The target is a putative protein-glutamate methylesterase/protein-glutamine glutaminase.

Target sequence: MNYEAIVIGVSAGGINAMKTILPTLPTQFGIPIVIVQHIGARSDGEWFRILEKLCNIKIKEAEEKEEIKSGMVYVAPPNYHLLIEKDKTFSFSIGERVNFSRPSIDVLFETASEVYEDKLIGVILTGANSDGAQGLKKIKENGGLAVVQDPLTAEIALMPRSAIEATSVDYVLSLEKIAELFIRLDQNNLEQR

Starting nanobody binder, numbered sequentially like the target: EVQLVESGGRLVRTGGSLRLSCAASGFSFRSSAMGWFRQAPGKEREVVAAIDRNGLFTWHADSVKGRFTISRDNAKNTVYLQMNSLKPEDTAVYYCAAFPWYSDGPFNAKYWGQGTQVTVSS

This is the structural model for those sequences.
């Protein structure tokens, strides 16, 4: 199976979780990654800059109408929902908070699932609310892969536990094993080209 | 109806080799993580090996690392356990199992086979 995108949802503990995963990805990593990290409305949205310095791949804030390209990591800006459109570009919405959040993990996951279908990897990591659980369910319903951080290893287990309760997930793994899974799935894509 | 049917268990001598097979039906095998457990007389059932849906990850108990290898063939809906350098301590009923997801433990199976007897003689 060739996967075309990874979507990641995180909240409390998320920066440390991403410091475990993203720096391990090699320069040639091809699958684009799109992240919702719950952040406050008053955040300047620059939280990822230190993380990017640790990584071999580029991390940037998603821009409206921007094409989603291989080898990139995109992060949702503060105070907007991040959507993926049918033409695989980003759009923003200033709609109501979803699960008390904007950006909401569910909004990203549901829109991505309708575009990428069975070529999507949905990932839920550490966090303090249930945002992302319904979106991961939608990804699984559309044939995508569902990956959850092992709640026993999560800084805050509520988000991964909520996701496991909402749908039949494919993997429950430590952060280090999730990173290894990404690398192996990317290698599979290359071998099938 | 879900079925996991093990085969290949028999009597072998110490140092011998044996390959177990488990034919699966009645569920989405290609989406499922699979494993092998064993239960020796008077002992609790223990996990021996696990494999994810695509064969990208395997896990083996320390007692069998380097001697046993789990594998799968999704075209045939079959999971295997290759057992080499067998020891009398490997004598047990071996069970095929399906997991709700792949992990590195704890290993809680959703479906079980009926088991196949492996006996390793001195």

All structures and binding effects described here are computed predictions, not measurements.

Step 1 changes the binder's tryptophan 101 to phenylalanine and aspartate 104 to glutamine, both in CDR3. For binding, the pair is predicted to be harmful. The smaller ring trades target Ile164 for Asp170, while neutral glutamine touches target Lys177 but cannot keep the salt bridge. Either loss may matter.

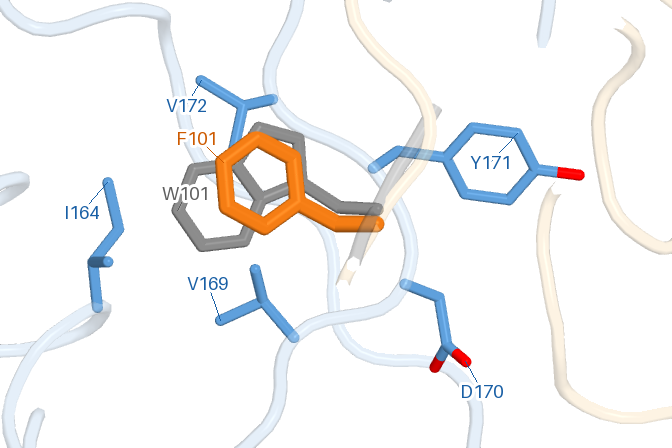
Tryptophan 101 to phenylalanine, old side chain gray and new orange, with target Ile164, Asp170 and Val172 in blue. In every panel, a dashed line is a polar contact in that particular model; some don't hold up in repeat predictions, and the text doesn't count them.

Carrying serine 32 to tyrosine and tryptophan 101 to tyrosine, the step 2 binder is expected to attach less firmly. Position 32, in CDR1, makes no lasting target contact either way. Tyr101 keeps target Val169 and Val172 but exchanges Ile164 for Asp170, and binder Leu56 leaves target Leu185.

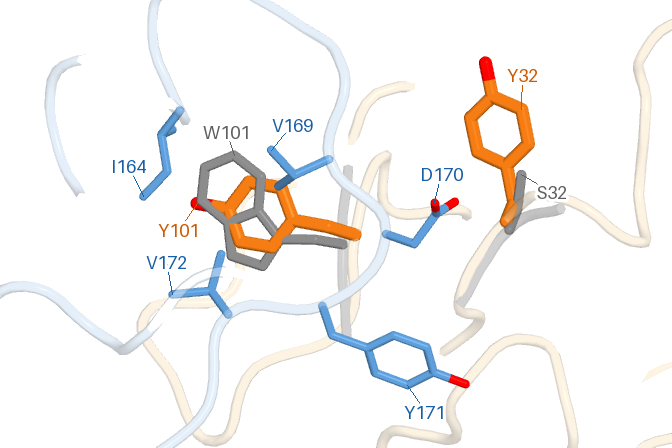
Tryptophan 101 to tyrosine and serine 32 to tyrosine, with target Ile164 and Val169.

As a result of arginine 53 to lysine and tryptophan 101 to tyrosine in step 3, predicted affinity decreases. In CDR2, the shorter lysine preserves the salt bridge to target Asp170 but no longer reaches Leu145. Contact with target Ile164 also goes, as does binder Asp104's bridge to target Lys177.

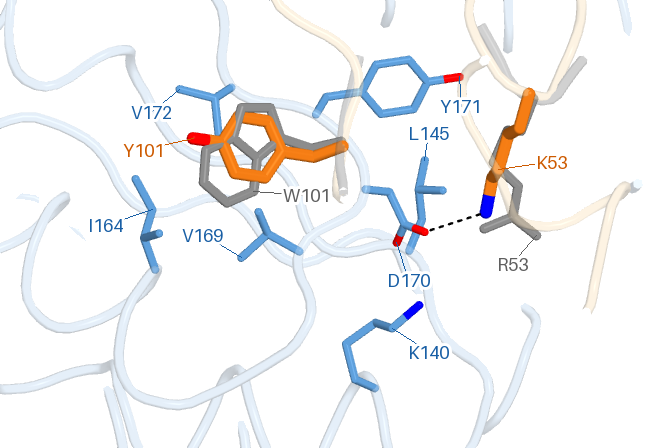
Arginine 53 to lysine and tryptophan 101 to tyrosine, with target Leu145, Ile164 and Asp170.

For modelled binding, step 4's tryptophan 101 to phenylalanine and glycine 105 to threonine are detrimental. Threonine loses glycine's faint contact with target Asp150. Packing against target Ile164 and the bridge to Lys177 again disappear, a plausible combined cost.

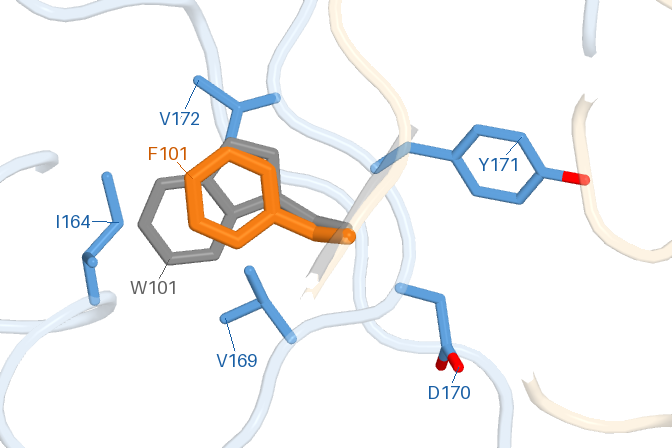
Tryptophan 101 to phenylalanine, with target Ile164, Val169 and Val172.

With arginine 53 to lysine and tyrosine 102 to phenylalanine, the step 5 binder is predicted to attach about as firmly. Phe102 retains the packing against target Tyr171 and Leu173 and the backbone hydrogen bonds to Asp170 and Val172, suggesting that the hydroxyl is dispensable.

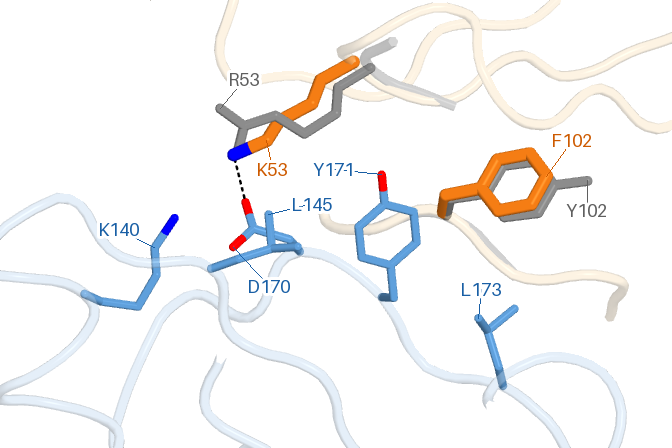
Tyrosine 102 to phenylalanine and arginine 53 to lysine, with target Asp170, Tyr171 and Leu173.

Step 6 combines proline 100 to lysine, tryptophan 101 to tyrosine, tyrosine 102 to phenylalanine and asparagine 108 to leucine. Computed affinity holds, despite losing target Ile164 and the bridge to Lys177. The contacts reveal no clear compensation: Lys100 only grazes target Val169, and Leu108 has no stable partner. The starting design remains the parent sequence.

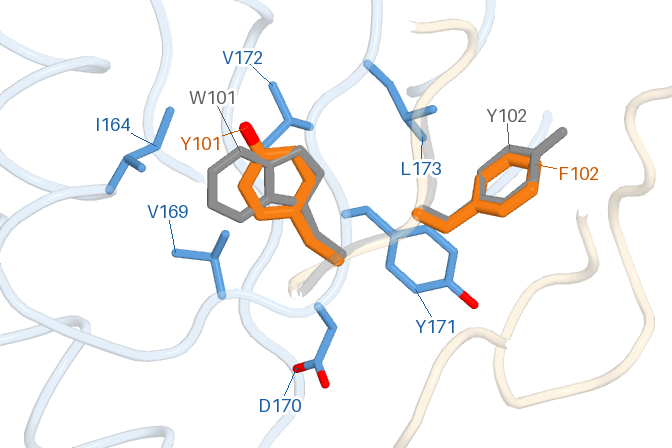
Tryptophan 101 to tyrosine and tyrosine 102 to phenylalanine, with target Val169 through Leu173.

For binding, asparagine 54 to leucine and aspartate 104 to glutamate in step 7 are predicted to be beneficial. Where asparagine brushes only target Tyr171, leucine also lightly meets Tyr3, Leu145 and Leu185, a hydrophobic patch. Glutamate, one methylene longer, keeps the bridge to target Lys177 and adds packing against it. Either edit could be responsible, and both enter the parent sequence.

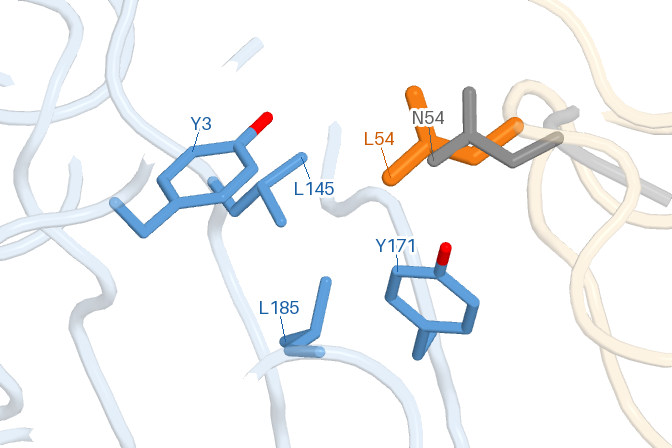
Asparagine 54 to leucine, with target Tyr3, Leu145, Tyr171 and Leu185.

Carrying arginine 53 to lysine, tryptophan 101 to tyrosine, glycine 105 to threonine and asparagine 108 to leucine, the step 8 binder is expected to attach about as firmly as the new parent. Its Glu104 exchanges the salt bridge for hydrogen bonds to the side chain and backbone of target Ser174, perhaps an even trade.

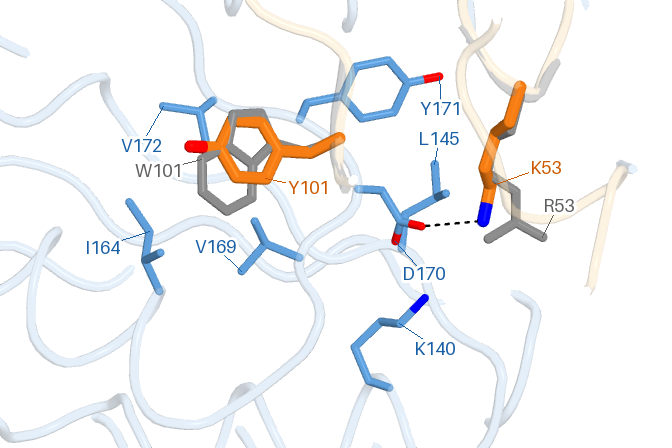
Arginine 53 to lysine and tryptophan 101 to tyrosine, with target Leu145, Asp170 and Val172.

After arginine 53 to lysine, phenylalanine 99 to leucine, tryptophan 101 to tyrosine and glycine 105 to threonine in step 9, predicted affinity stays level. Neither side chain at binder position 99 steadily engages the target, and the contacts shift just as in step 8.

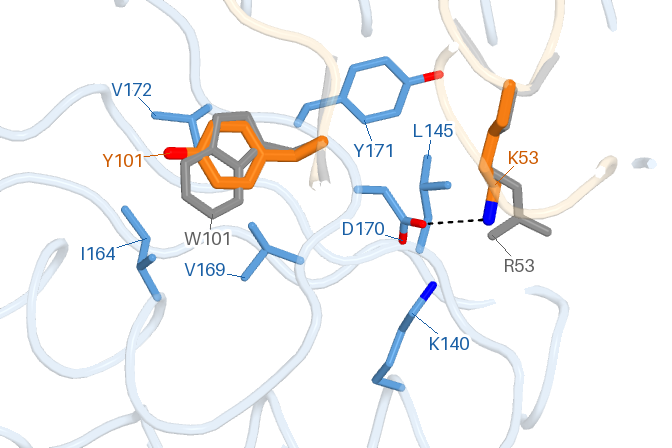
Tryptophan 101 to tyrosine and arginine 53 to lysine, with target Lys140, Val169 and Asp170.

For binding, step 10's phenylalanine 57 to tyrosine and serine 103 to phenylalanine are predicted to be severely harmful. In the parent, Phe57 lies against target Leu173, Glu180, Leu181 and Arg184, while Ser103 skims target Val172 and Leu173. A buried hydroxyl or a bulky new ring might not fit, but the variant cannot be placed reliably enough to tell.

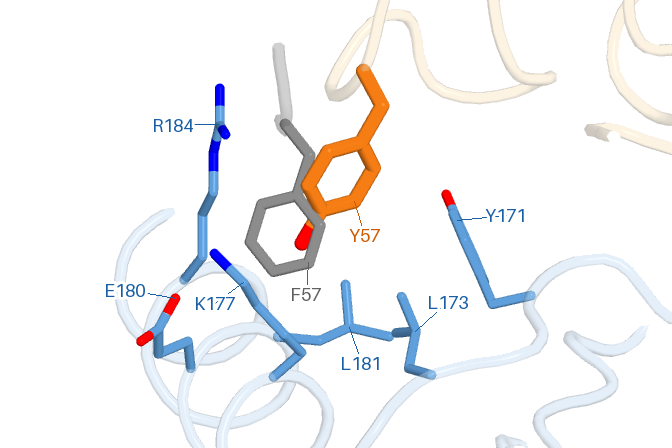
Phenylalanine 57 to tyrosine, with target Leu173, Glu180, Leu181 and Arg184.

With serine 32 to tyrosine, arginine 53 to lysine, phenylalanine 99 to leucine and tryptophan 101 to tyrosine, the step 11 binder is predicted to attach slightly more firmly, and becomes the parent sequence. Its Glu104 again bonds to target Ser174. The interface resembles that of step 9 and Tyr32 finds no steady partner, so the contacts leave the gain unexplained.

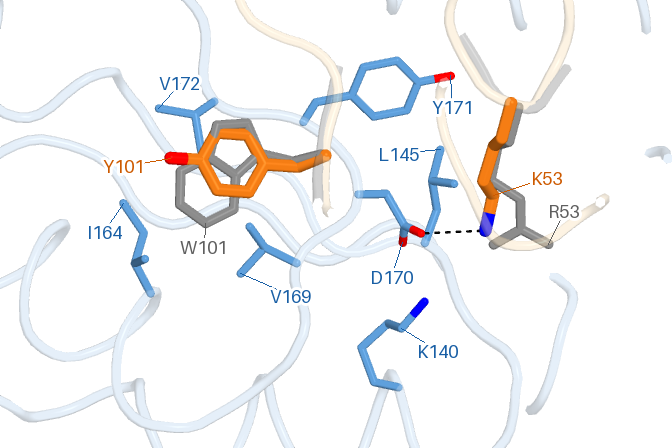
Arginine 53 to lysine and tryptophan 101 to tyrosine, with target Ile164, Asp170 and Val172.

Following serine 31 to asparagine and asparagine 108 to leucine in step 12, modelled affinity holds. Both binder positions appear peripheral: before and after, residue 31 just grazes target Asp170 and residue 108 makes no persistent contact.

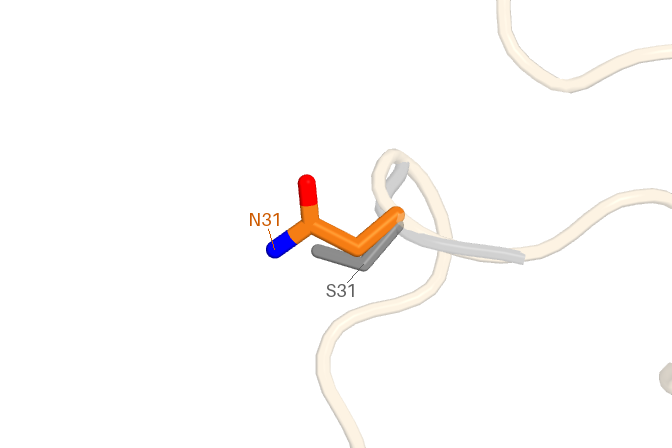
Serine 31 to asparagine, with no target residue near enough to draw.

For predicted binding, lysine 53 to arginine and tyrosine 101 to phenylalanine in step 13 are inconsequential. Arginine regains target Leu145. Phenylalanine covers target Val169, Asp170 and Val172 just as tyrosine does, so the ring probably matters more than its hydroxyl.

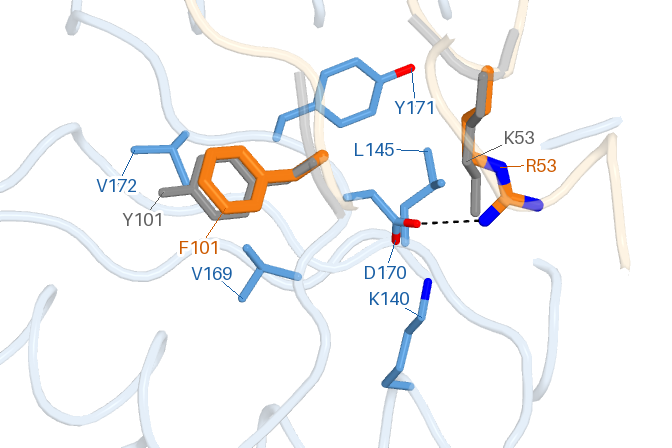
Lysine 53 to arginine and tyrosine 101 to phenylalanine, with target Leu145, Val169 and Asp170.

Carrying leucine 56 to glutamine and glutamate 104 to histidine, the step 14 binder is expected to attach less firmly. Gln56 keeps the backbone hydrogen bond to target Arg184 but sets a polar amide against Leu181 and Leu185. His104 still touches target Lys177, without the complementary charge or the bonds to Ser174. Either change could account for the decline.

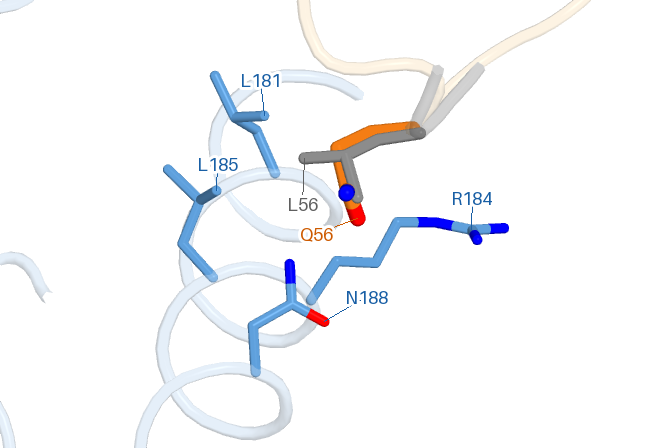
Leucine 56 to glutamine, with target Leu181, Arg184 and Leu185.

As a result of aspartate 52 to leucine and tyrosine 101 to leucine in step 15, computed affinity falls sharply, and no dependable arrangement of the complex emerges. Leucine can neither reproduce binder Asp52's hydrogen bond to target Tyr171 nor offer the flat face of binder Tyr101. Which loss matters more is unresolved.

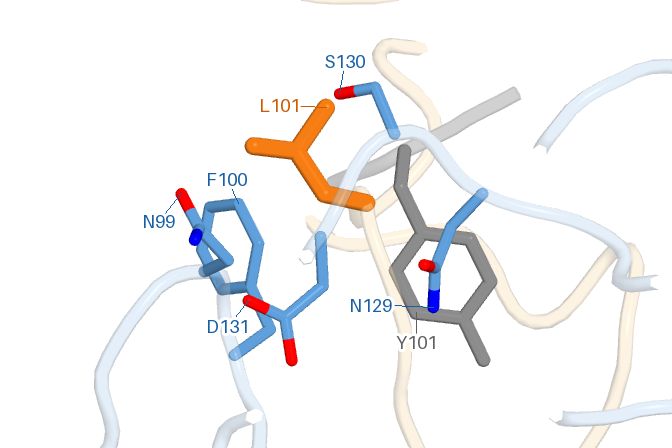
Tyrosine 101 to leucine, the old binder overlaid on the new pose, with target Asn99, Phe100 and Asp131.

For binding, step 16's lysine 53 to arginine and proline 100 to lysine are predicted to be slightly beneficial, and both join the parent sequence. Arg53 recovers target Leu145, binder Phe57 gains target Lys177, and Lys100, like proline, only brushes target Val169. Arginine also returns in step 13 without a net gain, so it cannot take sole credit.

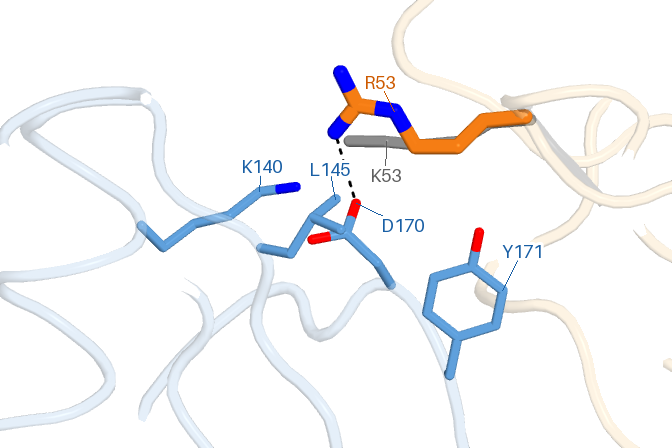
Lysine 53 to arginine, with target Lys140, Leu145 and Asp170.

With arginine 53 to glutamate and leucine 56 to tyrosine, the step 17 binder is predicted to attach with about equal firmness. Charge reversal removes the repulsion near target Lys140 but replaces the bridge to Asp170 with two neighbouring acids. Tyr56 spreads onto target Leu181 and Asn188, possibly offsetting any cost.

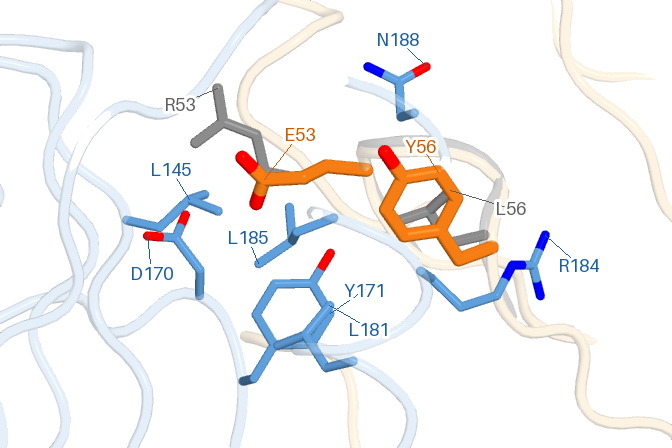
Leucine 56 to tyrosine and arginine 53 to glutamate, with target Asp170, Leu181 and Asn188.

After arginine 53 to glutamine and phenylalanine 57 to glutamate in step 18, predicted affinity decreases greatly. Gln53 swaps the salt bridge for hydrogen bonds to target Tyr171 and the Asp170 backbone. Glu57 pairs with target Arg184, but sits near the acidic Glu180 and abandons packing against Lys177 and Leu181. Since step 17 tolerates even an acid at position 53, the missing ring is the likelier cause, though it is not tested alone.

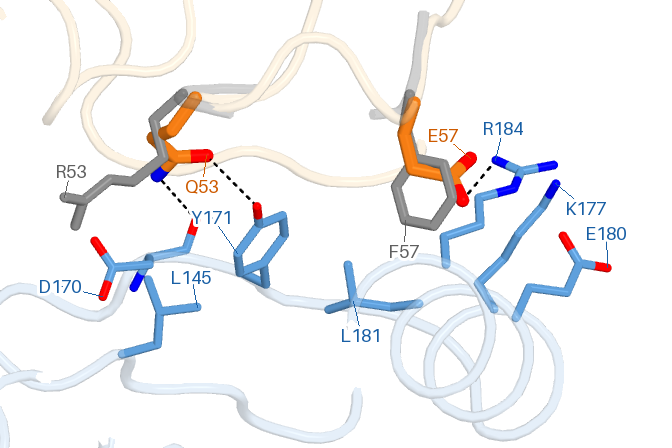
Phenylalanine 57 to glutamate and arginine 53 to glutamine, with target Asp170, Glu180 and Arg184.

The best design comes from step 16 and is predicted to bind far better than the start, with a confidently modelled interface. It carries serine 32 to tyrosine, asparagine 54 to leucine, phenylalanine 99 to leucine, proline 100 to lysine, tryptophan 101 to tyrosine and aspartate 104 to glutamate.

Final sequence: EVQLVESGGRLVRTGGSLRLSCAASGFSFRSYAMGWFRQAPGKEREVVAAIDRLGLFTWHADSVKGRFTISRDNAKNTVYLQMNSLKPEDTAVYYCAALKYYSEGPFNAKYWGQGTQVTVSS

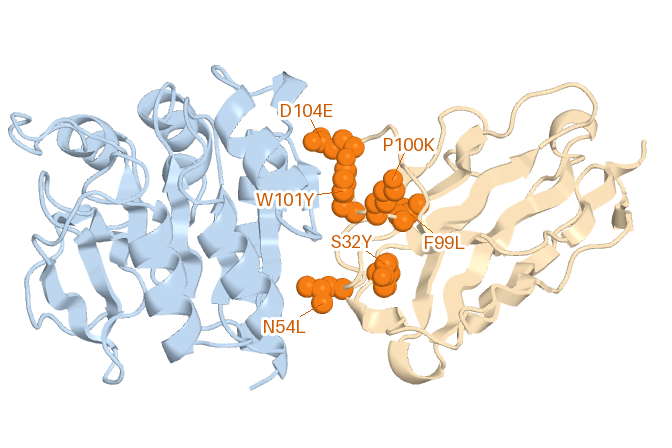
The final complex, target pale blue and binder pale orange, with side chains that differ from the start as orange spheres.

The predictions favor a binder whose CDR3 pairs backbone to backbone with target Asp170 and Val172, with aromatic rings at binder positions 101 and 102, where hydroxyls seem optional. They also favor glutamate at 104, within reach of target Ser174 and Lys177, together with leucine at 54 beside the hydrophobic patch around target Tyr171.

In CDR2, the favored design sets Phe57 and a hydrophobic residue at 56 against the target helix bearing Leu181 and Arg184, and keeps Asp52 to hydrogen-bond target Tyr171. Binder Arg53 suits target Asp170, although that position appears more forgiving. The edits to avoid, each seen only in combination, are an acid or tyrosine at 57, leucine at 52 or 101, a bulky ring at 103, glutamine at 56 and removal of the acid at 104.